Biochemist: The target is a SnoaL-like domain-containing protein from the Terrabacteria group: MSDLQAIADRFEIEALRGEFTDAGMMRDYDRFASLFTEDGVVRIPDINAELVSREEIRAGVERLQGLWDYFVQTTHPGTIQLEGDTAVGRAYVSELGHRRDGSSQLNYSVYHDRYQRTPDGWKFAERVYEVRYLDTTPLAGSAPHAAGAPAKEPTENKSSTKGR

The starting nanobody, numbered sequentially along its chain, is: EVQLVESGGGLVQPGGSLTLSCAASGFSFILFAMAWYRQAPGKKRELVAGILTNGGANYMDSVKGRFTISRDNAKNSVYLQMNSLRAEDTAVYYCAATSLTVYPAEYWGQGTLVTVSS

Structural biologist: All structures and outcomes here are computed, not measured by experiment.

Biochemist: Is the binder replacement T98E harmful or helpful to the complex?

Structural biologist: Helpful, by prediction, so this becomes the running best. In CDR3, T98 has no steady partner, whereas glutamate forms a salt bridge with target R99. That attraction probably outweighs repulsion from the target's nearby D101.

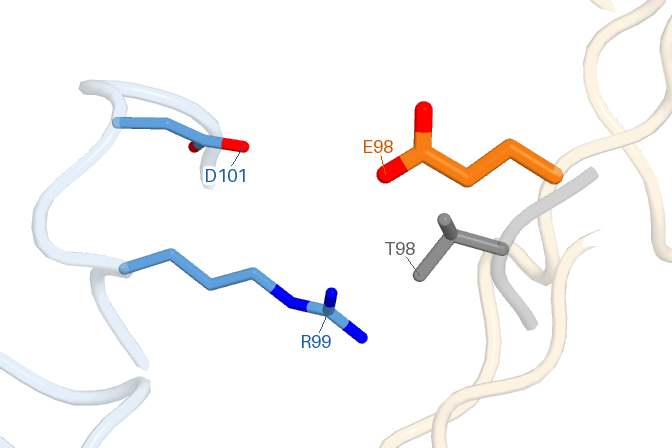
T98E beside target R99 and D101, with the old side chain gray, the new orange and target residues blue. Throughout, dashed lines are the polar contacts of just the one model drawn; the text follows the consensus of the predictions, so the two can differ.

Biochemist: Tell me plainly whether T101Q helps or harms binding.

Structural biologist: It harms predicted binding. Both CDR3 residues touch target V131 and make a backbone hydrogen bond to target R99. The longer polar side chain adds no contact, and binder P104 loses target L64.

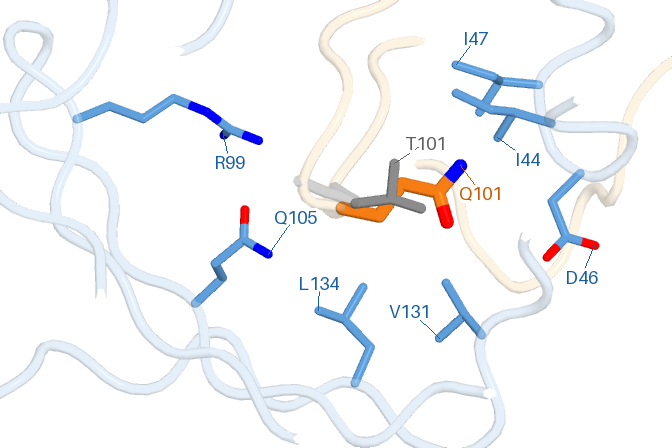
T101Q with target R99 and V131.

Biochemist: Does S28H+Y103M help or hurt?

Structural biologist: It hurts badly in the model. In CDR1, histidine keeps the backbone pairing with target D46 but loses serine's additional hydrogen bond. In CDR3, methionine gives up tyrosine's contacts with target L64, Y111 and Y129. Either could be responsible.

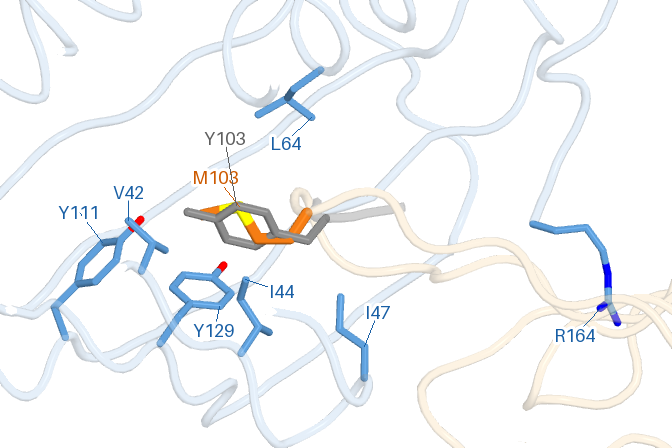
Y103M among target I44, L64, Y111 and Y129.

Biochemist: With F27W+E98A, would the binder hold on more firmly?

Structural biologist: No, much less firmly, the prediction says. Tryptophan loses the CDR1 contact of F27 with target I47, alanine cannot pair with target R99, and the pose shifts. Their contributions can't be separated.

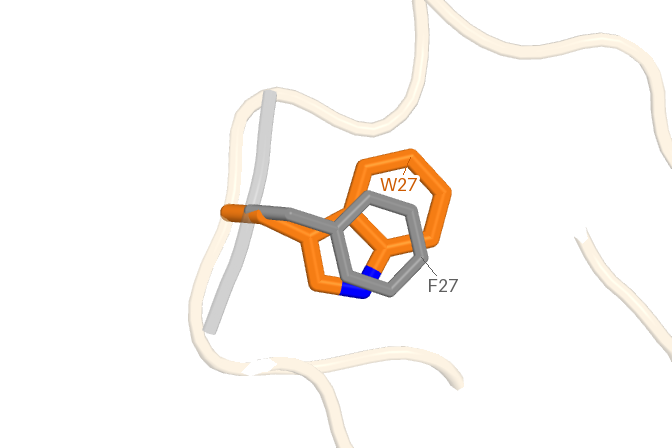
F27W, with the old binder laid onto the new pose.

Biochemist: Assume Y107L is introduced. Is binding predicted to drop?

Structural biologist: No, it's predicted to stay level, and the running best stands. This CDR3 tyrosine's hydrogen bond to the backbone of target I47 disappears, while binder Y103 gains target V42.

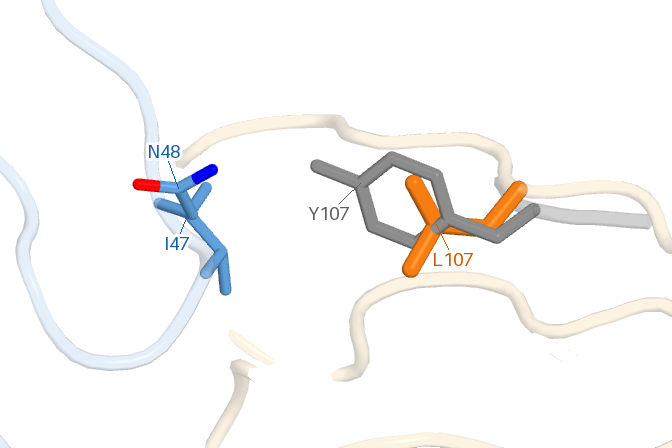
Y107L near target I47 and N48.

Biochemist: Is Y107E harmful or helpful?

Structural biologist: Neither; it's modelled as roughly neutral and isn't kept. The contacts change just as with leucine. Since greasy and charged replacements both pass, that hydrogen bond seems dispensable.

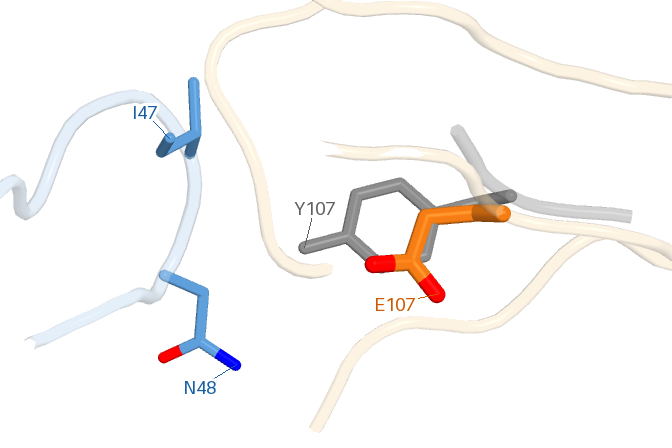
Y107E near target I47 and N48.

Biochemist: Tell me whether Y103L helps or harms.

Structural biologist: It harms computed binding. Leucine still rests against target I44, L64 and Y129 but cannot hydrogen-bond to target Y111. This pocket apparently rewards tyrosine's hydroxyl, its ring, or both.

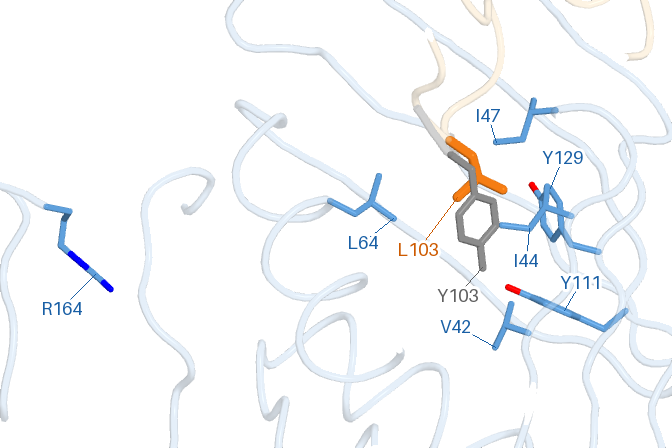
Y103L among target I44, L64, Y111 and Y129.

Biochemist: Does F27K+A105F help or hurt?

Structural biologist: It's predicted to hurt. In CDR3, phenylalanine extends beyond target I47 to A49 and L51, but lysine loses F27's hold on I47. The pose shifts, separating binder V2 from target N48 and breaking binder S28's backbone pairing with target D46.

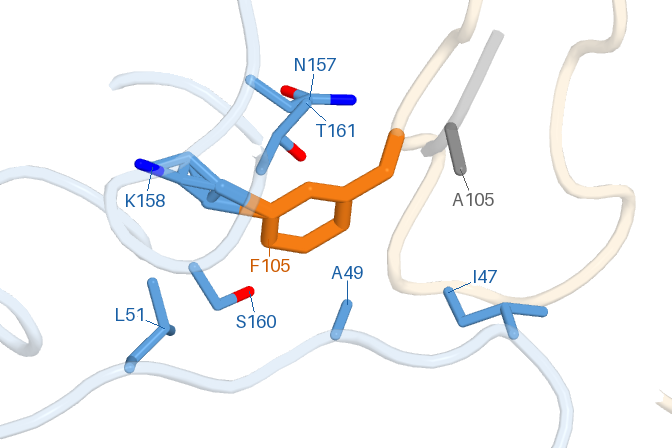
A105F with target I47, A49 and L51.

Biochemist: Would S28T+T101I give a firmer hold?

Structural biologist: Yes, a firmer one is expected, and both join T98E in the running best. Threonine preserves serine's hydrogen bonds to target D46. Isoleucine keeps the contacts with target R99 and V131 while adding I47 and Y129. That extra hydrophobic packing is a plausible cause, though neither replacement appears alone.

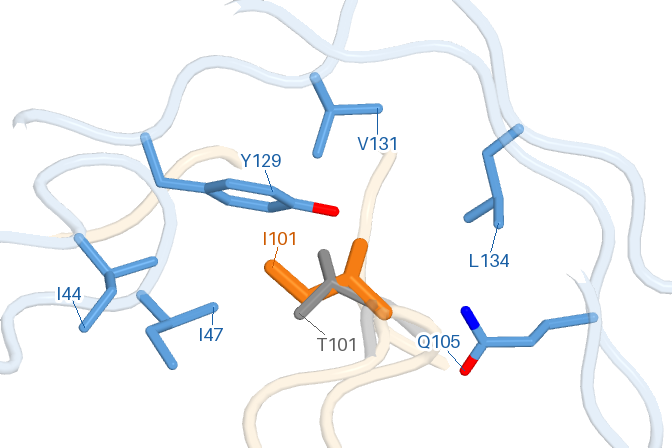
T101I among target I47, Y129 and V131.

Biochemist: Assume T28I+P104S is introduced. Does predicted binding drop?

Structural biologist: No, it's predicted to stay level, so the running best is unchanged. Isoleucine loses the side-chain hydrogen bond to target D46 but retains the backbone pairing. In CDR3, serine only grazes target L64 and L67, where proline nestles. New contacts, binder S99 with target I47 and binder I101 with target L134, may compensate.

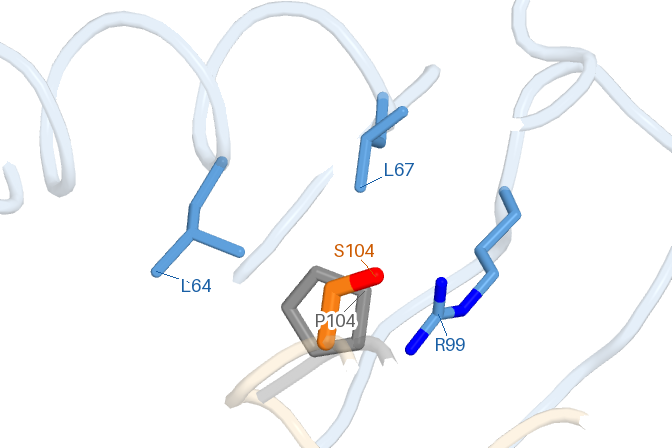
P104S beside target L64 and L67.

Biochemist: Is V102P+A105V harmful or helpful?

Structural biologist: Harmful, as modelled. At CDR3 position 102, proline keeps target F71 but trades W68, E95 and Y129 for L64, Q105 and N107. Binder 105 touches target I47 either way. Binder Y103 also loses target Y111 and Y129, suggesting that the loop rearranges.

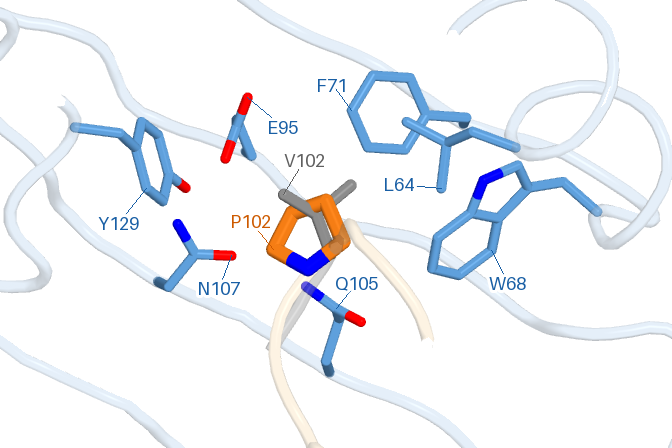
V102P among target W68, F71, E95 and Y129.

Biochemist: Plainly, does L100H+Y103F help or harm?

Structural biologist: It harms predicted binding. In CDR3, histidine keeps target T136 but loses leucine's hydrophobic partner, target L134. Phenylalanine loses target V42 and, lacking a hydroxyl, the bond to Y111. This design can't show what the hydroxyl alone is worth.

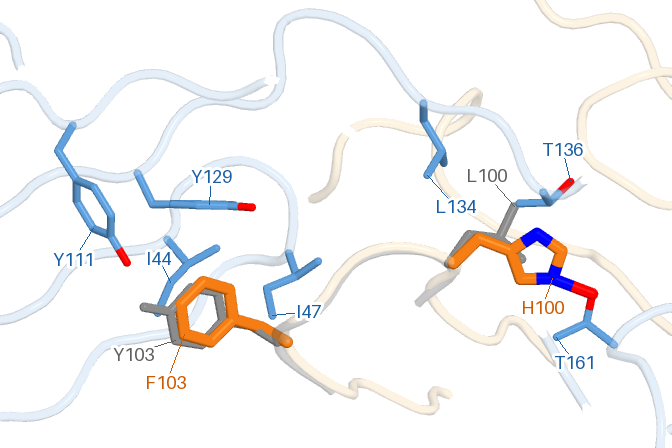
L100H and Y103F with target Y111, Y129, L134 and T136.

Biochemist: Does S99E+L100F help or hurt?

Structural biologist: It hurts greatly, by prediction. Glutamate settles against target I47, which this CDR3 serine only brushes, but phenylalanine leaves target L134 and T136 and finds no close partner. The ring may fit poorly where leucine sits, though glutamate could also contribute.

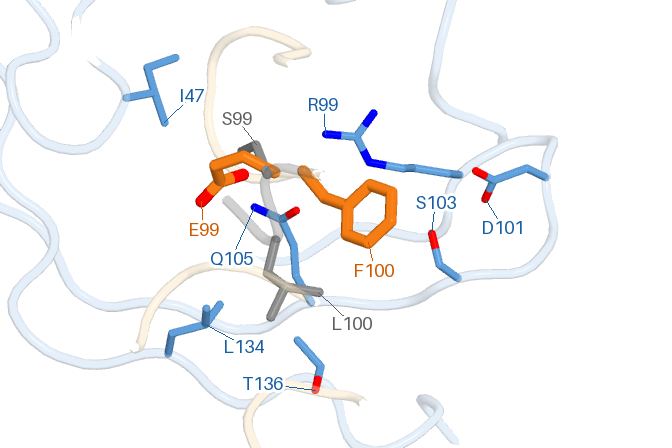
S99E and L100F with target I47, R99, L134 and T136.

Biochemist: With L31K, would the binder grip more firmly?

Structural biologist: No, far less firmly in the model. This CDR1 lysine gains a salt bridge with target D46 and keeps V131, but loses L134. Binder F27 and Y103 also lose target I47 and L64, respectively. The charge pair apparently cannot repay the lost hydrophobic packing.

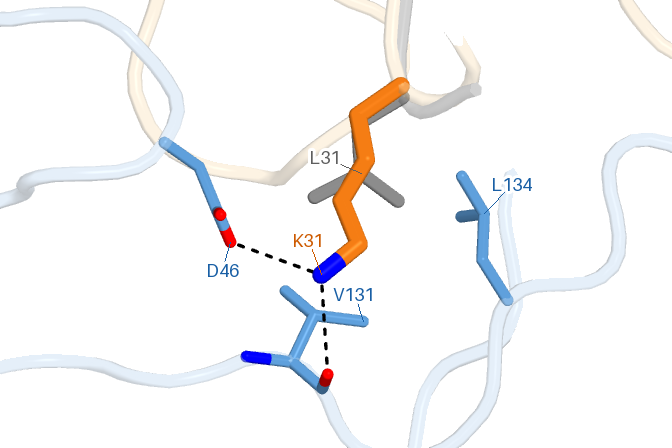
L31K with target D46, V131 and L134.

Biochemist: Suppose T28Y+Y103I goes in. Is binding predicted to drop?

Structural biologist: Yes, it's predicted to drop sharply. Tyrosine at 28 loses threonine's side-chain hydrogen bond to target D46, and isoleucine retains only target I44 among Y103's partners. Losing that D46 bond is tolerated in T28I+P104S, so I suspect position 103, without proof.

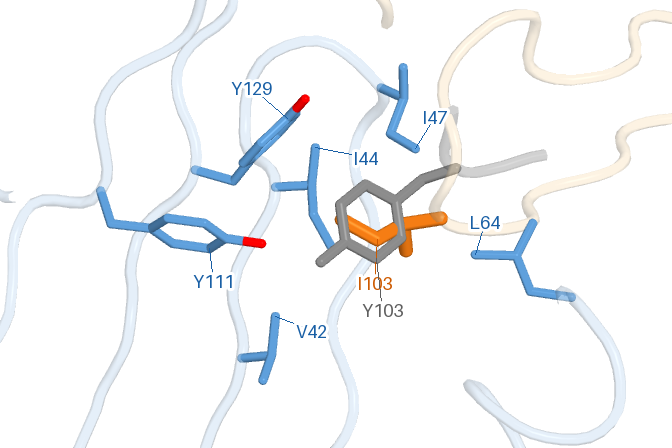
Y103I among target V42, I44, L64, Y111 and Y129.

Biochemist: Is Y103G harmful or helpful?

Structural biologist: Very harmful, the prediction says. Without a side chain, the packing against target V42, I44, L64 and Y129 essentially vanishes, along with the bond to Y111. Glycine probably leaves the pocket empty and may loosen the loop.

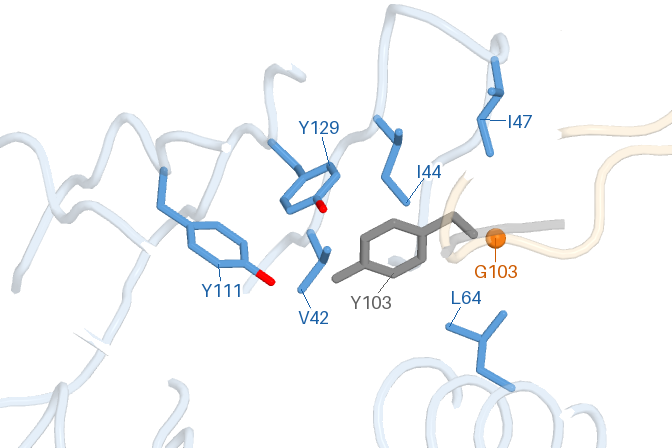
Y103G among target V42, I44, L64, Y111 and Y129.

Biochemist: Tell me whether G26T helps or harms.

Structural biologist: It severely harms computed binding. Either residue at this CDR1 position merely skims target N48, so the contacts don't explain it.

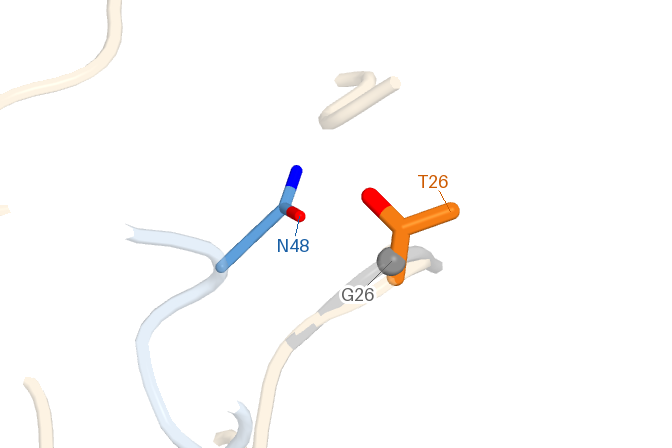
G26T beside target N48.

Biochemist: Does G26S help or hurt?

Structural biologist: It's predicted to hurt, though less than threonine, despite a new backbone hydrogen bond to target N48. Perhaps the loop needs a backbone shape that glycine adopts easily and branched threonine resists most.

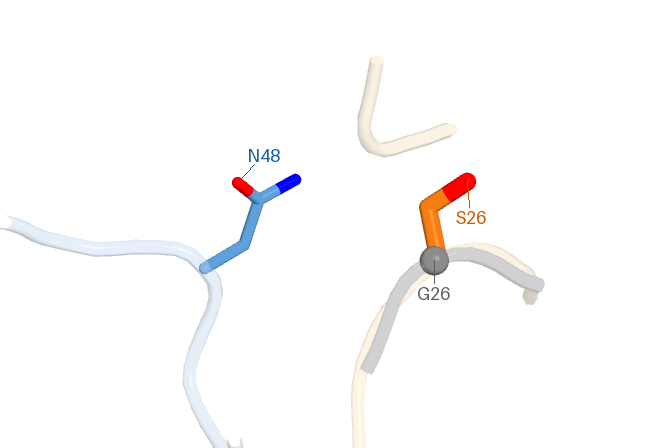
G26S beside target N48.

Biochemist: Which design is best overall?

Structural biologist: S28T+T98E+T101I, predicted to bind far better than the start, with a confidently modelled interface: EVQLVESGGGLVQPGGSLTLSCAASGFTFILFAMAWYRQAPGKKRELVAGILTNGGANYMDSVKGRFTISRDNAKNSVYLQMNSLRAEDTAVYYCAAESLIVYPAEYWGQGTLVTVSS

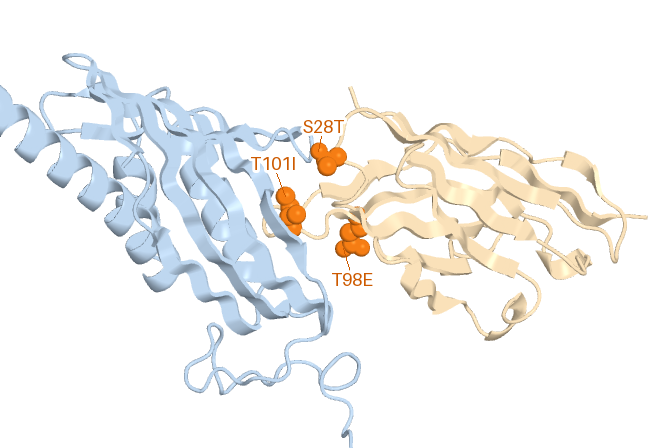
The final complex, with the target pale blue, the binder pale orange and side chains differing from the start as orange spheres.

Biochemist: What does this target want from a binder?

Structural biologist: The predictions favor a closely fitted, largely hydrophobic CDR3. Tyrosine at binder 103 fills the pocket of target V42, I44, L64 and Y129 and bonds to Y111. Around it, they favor leucine at 100 against target L134, isoleucine at 101 against target I47 and V131, and valine at 102 against target W68 and F71. Glutamate is favored at 98, although its salt bridge with target R99 is absent from the final model.

In CDR1, they favor glycine at 26, phenylalanine at 27 against target I47, leucine at 31 against target V131 and L134, and a residue such as threonine at 28, pairing its backbone with target D46. Binder 107 looks tolerant. The predictions argue against replacing binder Y103 or G26, or putting lysine at 31. Less certainly, since these come in pairs, they also disfavor rings at 100 and proline at 102.